The target was an alpha/beta hydrolase.

Target sequence: MHAPFRPISHSWVASHPDPIGVVEFIGGTMYGIVPHLSYAYFLSRLYEAGYSVIAVPAPPGFQHSAIAQGLLQERTIIRALLQYSPEFPHIWVGHSLGCKYISIVSRLEFAWEPG

Starting nanobody (both chains numbered sequentially): EVQLVESGGGQVETGGSLRLSCQASGSSFSRYNLAWFRQRPGKEREFVATISSDGSSTTYGSSVKGRFTISRDNAKSTVYLQMNSLKPEDTAVYYCYAVRYQIDSWGQGTQVTVSS

In silico complex, binder last:
Amino acid sequence: MHAPFRPISHSWVASHPDPIGVVEFIGGTMYGIVPHLSYAYFLSRLYEAGYSVIAVPAPPGFQHSAIAQGLLQERTIIRALLQYSPEFPHIWVGHSLGCKYISIVSRLEFAWEPG
Amino acid sequence: EVQLVESGGGQVETGGSLRLSCQASGSSFSRYNLAWFRQRPGKEREFVATISSDGSSTTYGSSVKGRFTISRDNAKSTVYLQMNSLKPEDTAVYYCYAVRYQIDSWGQGTQVTVSS
């Protein structure tokens, strides 16, 4: 069974009809370029479990800081577009290099919202 | 489900202004978040602006912030994009977009051309 991914902004989104939460996913080098295909089985299991899934492509390259800034921009855009309830669990999941990007982007967001 | 029709596109000189409109038909317009996207020649479709269903929250793409303003009129089922200080880089097909959790809808697009 396939999660019904659709392109929104620069992300692939499978919106669950009755979501229990939202999963944002960043894959590793190469696999993370087309995450909705490379990780299709894993992401479909999350969708079947009741999550809306946002699979965010990570472009190839070694300029990790610049890539992370683009991912922060995309995260801001996709969250503004979809505006899931703040009471929903928002879970960030990564694989390999994707975990590094999640760490970098999380630090960038914290720096802009001291509190 | 909502159906979207854009209008207001056209040709304008650098520094000029245009106002795009997107008329919605169907039910539940006020429950949708509305957005504008654009597709520049040879590029992928990119985010321009979005406005929440009740109009209380707006977000802009970095290349248009300060120059473009998104607004909506729920009584008229219409979303607008006021485009000021236009640049040749703003030349694109502009698409209206409506989204609510599991349902989304695209307009057909309207061409904006900014000449030097």

All structures and outcomes below were predicted computationally, and none was tested by experiment.

The first step, Y97V in the binder's CDR3, ranked far worse than the starting design, which remained the current lead. Y97 had only grazed target I8, yet with the smaller valine the binder could not be placed reliably. So light a contact did not explain a loss this large.

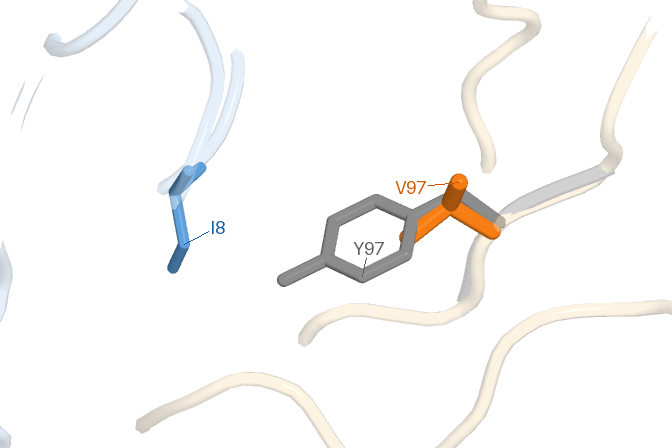
Y97V laid onto the earlier pose near target I8, with the old side chain in gray, the new one in orange and the target in blue. In every panel, a dashed line is a polar contact in that particular model; some don't hold up in repeat predictions, and the text doesn't count them.

Predicted affinity increased with Y101N, also in CDR3. The tyrosine had rested against target Y84 and hydrogen-bonded through its backbone to target S15. The asparagine instead bonded to the backbone of target H16 and P17, while its own backbone bonded to target R6, which binder Q102 no longer did. A compact amide may have suited these exposed backbone groups better than a bulky ring. This variant became the current lead.

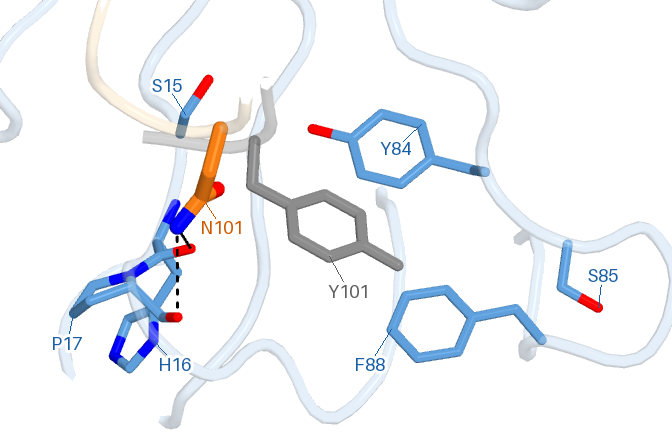
Y101N with target S15, H16, P17, Y84, S85 and F88.

The next step paired S52Q with T59L in CDR2 and left the ranking about the same. Binder Q52 kept the serine's contact with target Q83 and added hydrogen bonds to that residue and to the backbone of target A80. Binder L59 spread from A80 to T76 and I77 along the target helix, but binder F47 lost its contact with target L81. The added contacts brought no net benefit, and neither swap was kept.

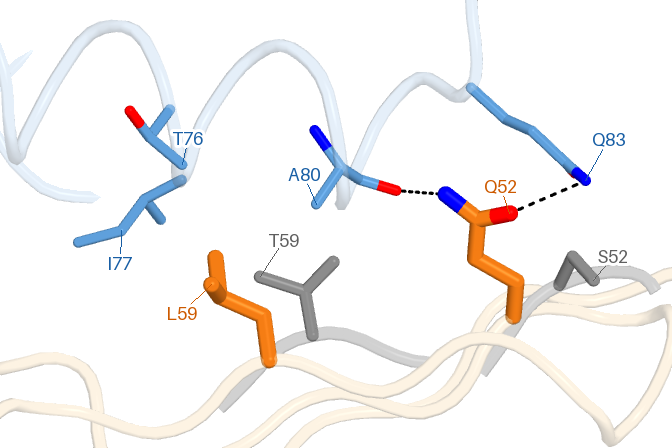
S52Q and T59L with target T76, I77, A80 and Q83.

D104E in CDR3 sharply decreased predicted affinity. The aspartate had formed a salt bridge with target R6, whereas the glutamate variant had no dependable binding mode. Because the charge was unchanged, the reach of the side chain probably mattered.

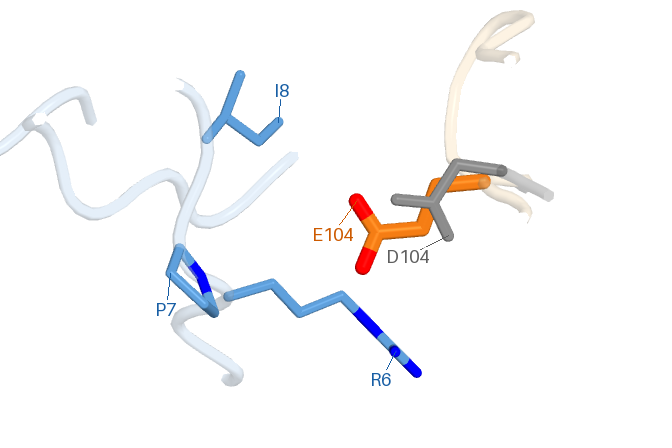
D104E with target R6, P7 and I8.

Combining T50D in CDR2 with D104Y in CDR3 gave a design that ranked far worse. Binder T50 had lain against target A80 and L81, and D104 had paired with target R6; after the swaps, no credible complex emerged. A charge beside a nonpolar patch and a missing salt bridge were both plausible causes, which this step could not separate.

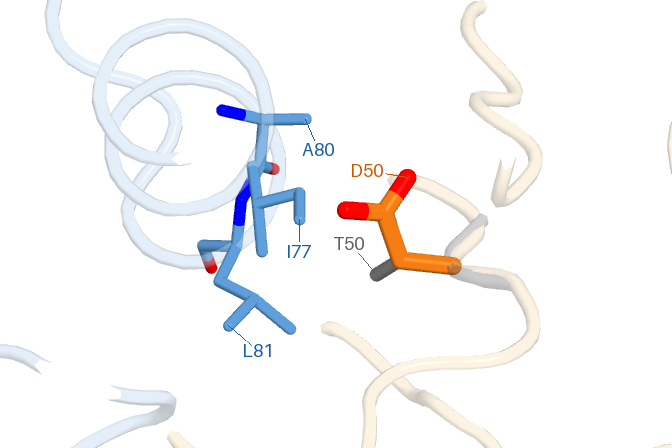
T50D laid onto the earlier pose, with target I77, A80 and L81.

With N33Y in CDR1, predicted affinity decreased steeply. The asparagine had hydrogen-bonded to the backbone of target L81 and touched target Q83. The tyrosine variant had no well-defined position on the target, perhaps because the ring was too large for this spot at the end of the helix.

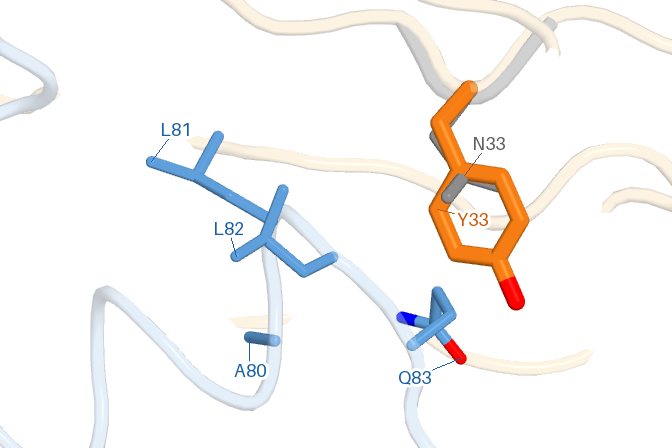
N33Y laid onto the earlier pose, with target A80, L81, L82 and Q83.

The CDR3 swap D104N ranked worse than the current lead. The salt bridge to target R6 gave way to a faint contact, and binder N101 lost its hydrogen bonds to target R6 and H16. The penalty was milder than with glutamate, suggesting that an aspartate-like shape preserved part of the fit even without the charge.

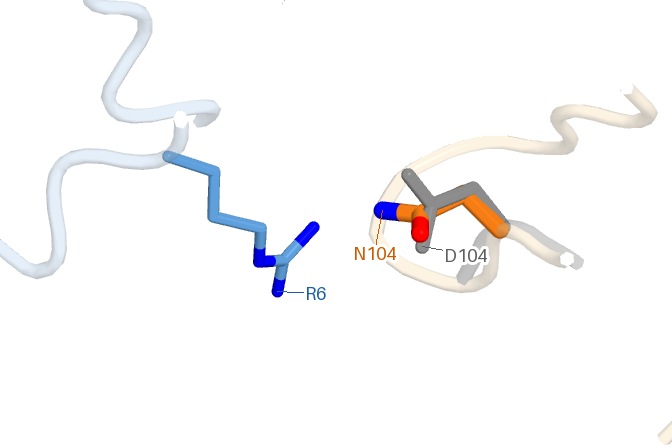
D104N with target R6.

R100N, in the same loop, ranked better. The arginine had made no lasting contact with the target, whereas the asparagine's backbone hydrogen-bonded to target R6. Binder I103 also gained a backbone bond to R6 and binder V99 settled against target L81, although binder Q102 let go of target S15 and P17. Removing a long, positive side chain may have eased the loop's approach to the target arginine. The swap joined Y101N in the current lead.

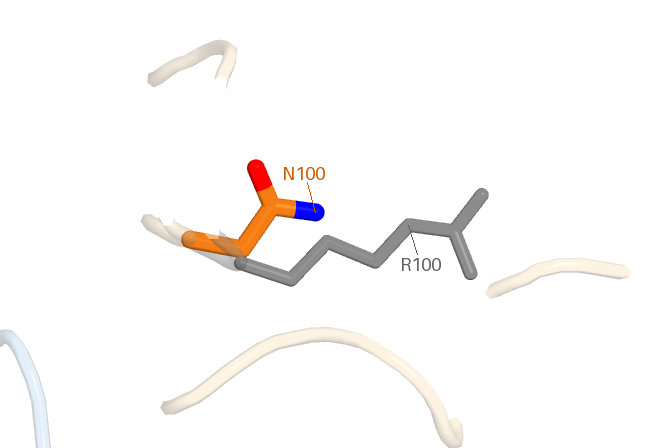
R100N, with no target residue near enough to be drawn.

At the same position, N100E left predicted affinity essentially unchanged. The glutamate only brushed target R6, and binder I103 lost its backbone bond there, while binder Q102 regained its contacts with target S15 and P17. These shifts appeared to offset each other, consistent with the earlier gain coming from the removal of arginine. The current lead kept N100.

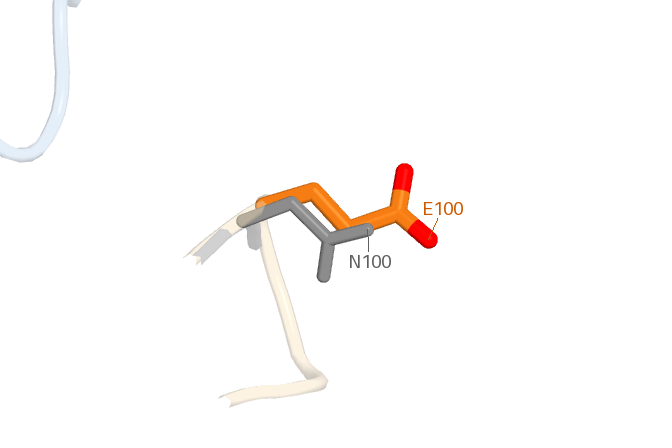
N100E, with no target residue within drawing range.

Y97Q in CDR3 ranked far worse. In the current lead, the tyrosine lightly touched target P7, I8 and L81. Glutamine retained only a marginal contact with L81, and the backbone bond from binder I103 to target R6 disappeared. The ring may therefore have helped to hold CDR3 in shape.

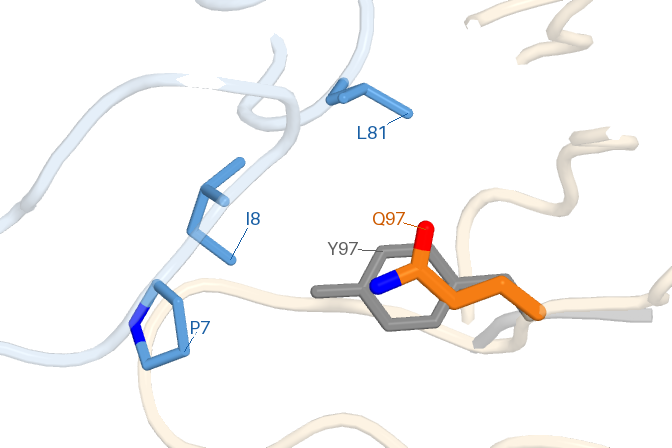
Y97Q with target P7, I8 and L81.

A large decrease in predicted affinity followed Y97D. The tyrosine's light contacts with target P7, I8 and L81 gave way to a complex too uncertain to interpret. A short, charged side chain was probably a poor match for these nonpolar neighbors.

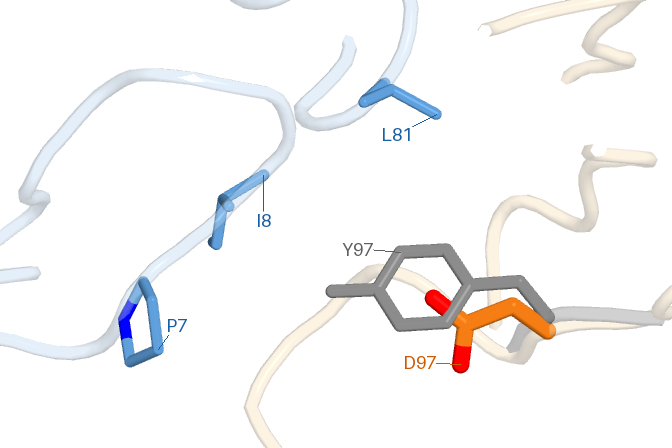
Y97D laid onto the earlier pose, with target P7, I8 and L81.

Y97F ranked about level with the current lead. Phenylalanine sat against target I8, which the tyrosine had only skimmed. The hydroxyl thus seemed dispensable, pointing to the aromatic ring as the useful feature. The swap was not carried forward.

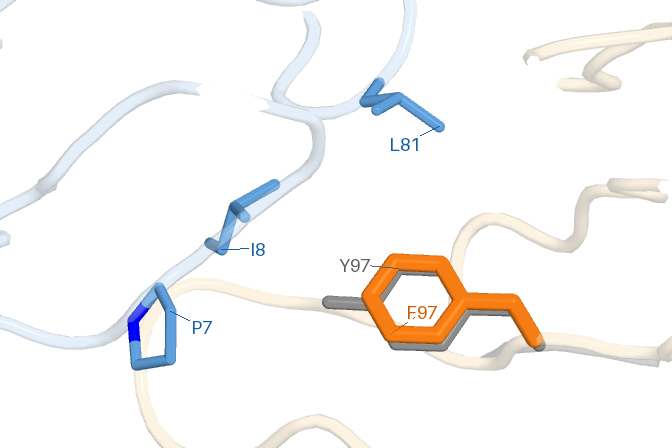
Y97F with target P7, I8 and L81.

Together, N33Q in CDR1 and T50N in CDR2 greatly decreased predicted affinity. N33 had bonded to the backbone of target L81, and T50 had contacted target A80 and L81, but the variant found no convincing placement. Either the longer amide at 33 or the loss of threonine's methyl group at 50 could have disturbed the fit against the helix.

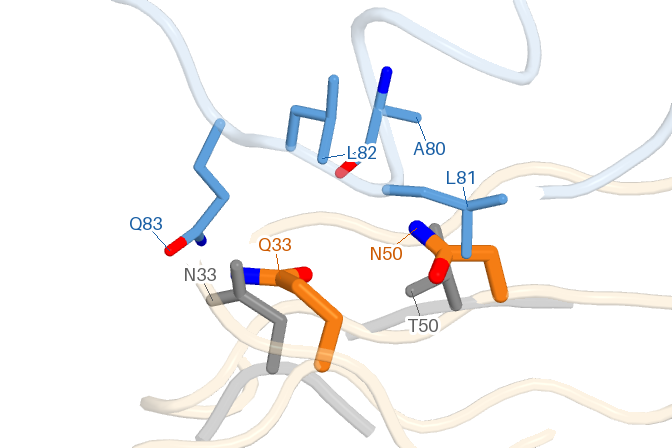
N33Q and T50N with target A80, L81, L82 and Q83.

Pairing N33T in CDR1 with I103T in CDR3 increased predicted affinity. Binder T33 preserved the hydrogen bond to the backbone of target L81, nestled against that residue and bonded to target Q83. Binder S53 also gained hydrogen bonds to Q83, while T103 kept the isoleucine's backbone bond to target R6. The new contacts clustered around position 33, where threonine offered both a hydroxyl and a methyl group, but neither swap was tested alone. Both entered the current lead.

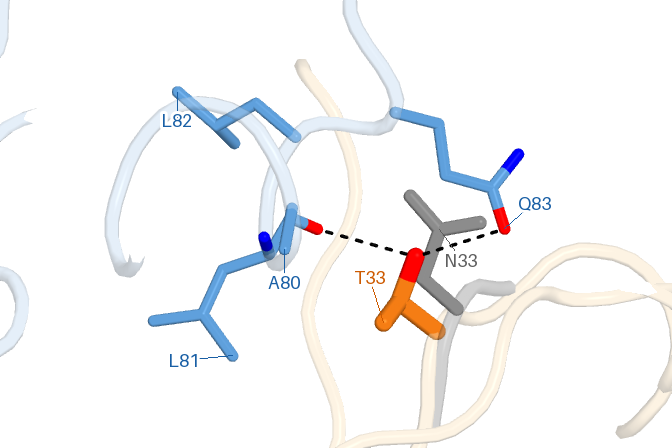
N33T with target A80, L81, L82 and Q83.

On its own, D104Y in CDR3 ranked far worse. Tyrosine could not replace the salt bridge to target R6, and the binder's position became uncertain. This swap alone might therefore have accounted for the earlier result with T50D.

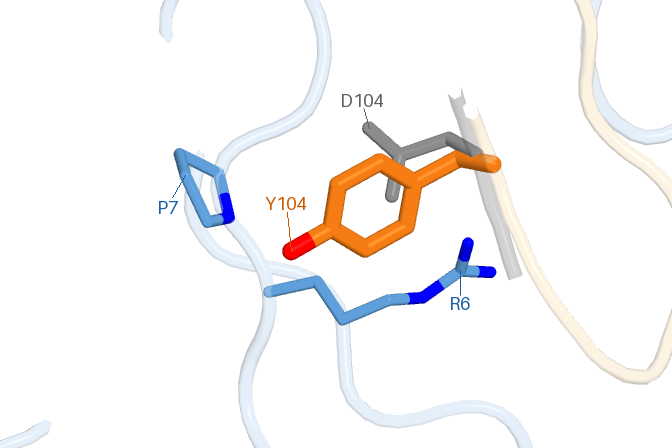
D104Y laid onto the earlier pose, with target R6 and P7.

Predicted affinity held roughly steady with S52T in CDR2. Serine and threonine both leaned on target Q83, so the extra methyl group seemed to be tolerated without adding anything. The current lead retained S52.

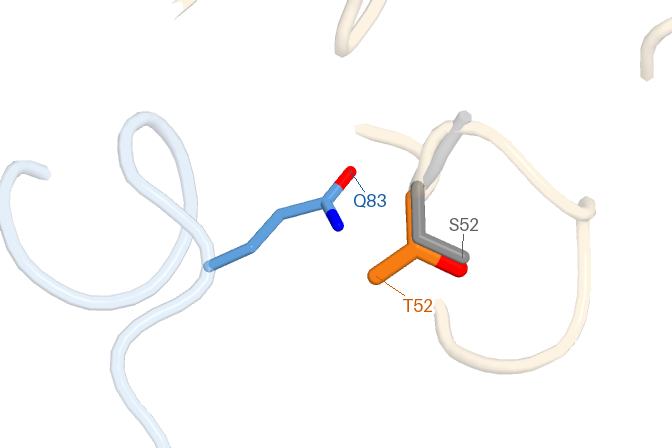
S52T with target Q83.

Y97I in CDR3 decreased predicted affinity markedly. The tyrosine now rested on target L81, whereas isoleucine made no consistent contact with the target. Hydrophobicity alone apparently could not substitute for the reach and flat shape of a ring.

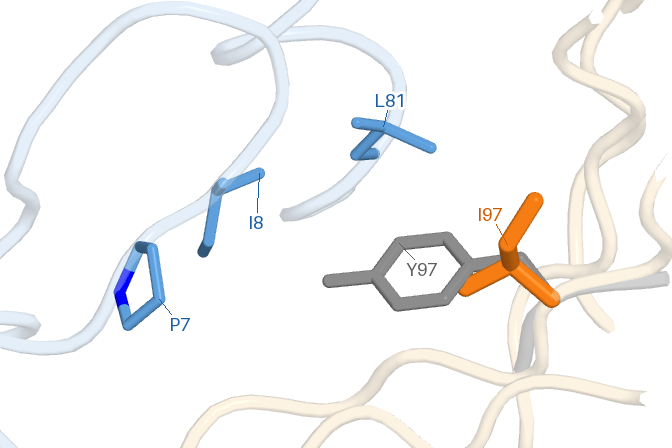
Y97I with target P7, I8 and L81.

The best design overall carried N33T, R100N, Y101N and I103T. It ranked far better than the starting nanobody, and its interface was predicted with moderate confidence.

Final sequence: EVQLVESGGGQVETGGSLRLSCQASGSSFSRYTLAWFRQRPGKEREFVATISSDGSSTTYGSSVKGRFTISRDNAKSTVYLQMNSLKPEDTAVYYCYAVNNQTDSWGQGTQVTVSS

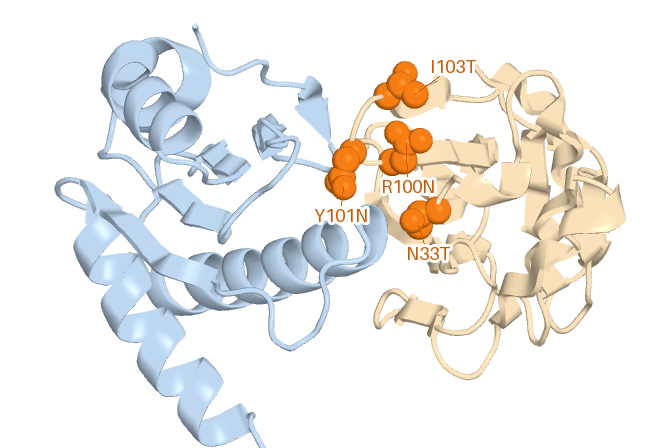
The final complex, with the target in pale blue, the binder in pale orange and the side chains that differ from the start as orange spheres.

Overall, the predictions favored a binder that engaged both target R6 and the target stretch from I77 to Q83. At R6, they preferred a salt bridge from an aspartate at binder position 104, supported by backbone hydrogen bonds from positions 100 and 103. In the same loop, they favored asparagine over tyrosine at 101, asparagine or glutamate over arginine at 100, and an aromatic ring at 97, which joined binder V99 against target L81.

Along the target helix, binder F47, T50 and T59 covered I77, L81 and A80, respectively. A small polar residue at binder position 33, threonine in the best design, bonded to the L81 backbone and joined binder S53 in holding target Q83. Binder positions 52 and 59 tolerated the larger side chains tried, without gain. The predictions argued against non-aromatic residues at 97, a longer or uncharged side chain at 104 and a bulky ring at 33. Swaps at 50 ranked poorly too, but were only tried alongside other changes.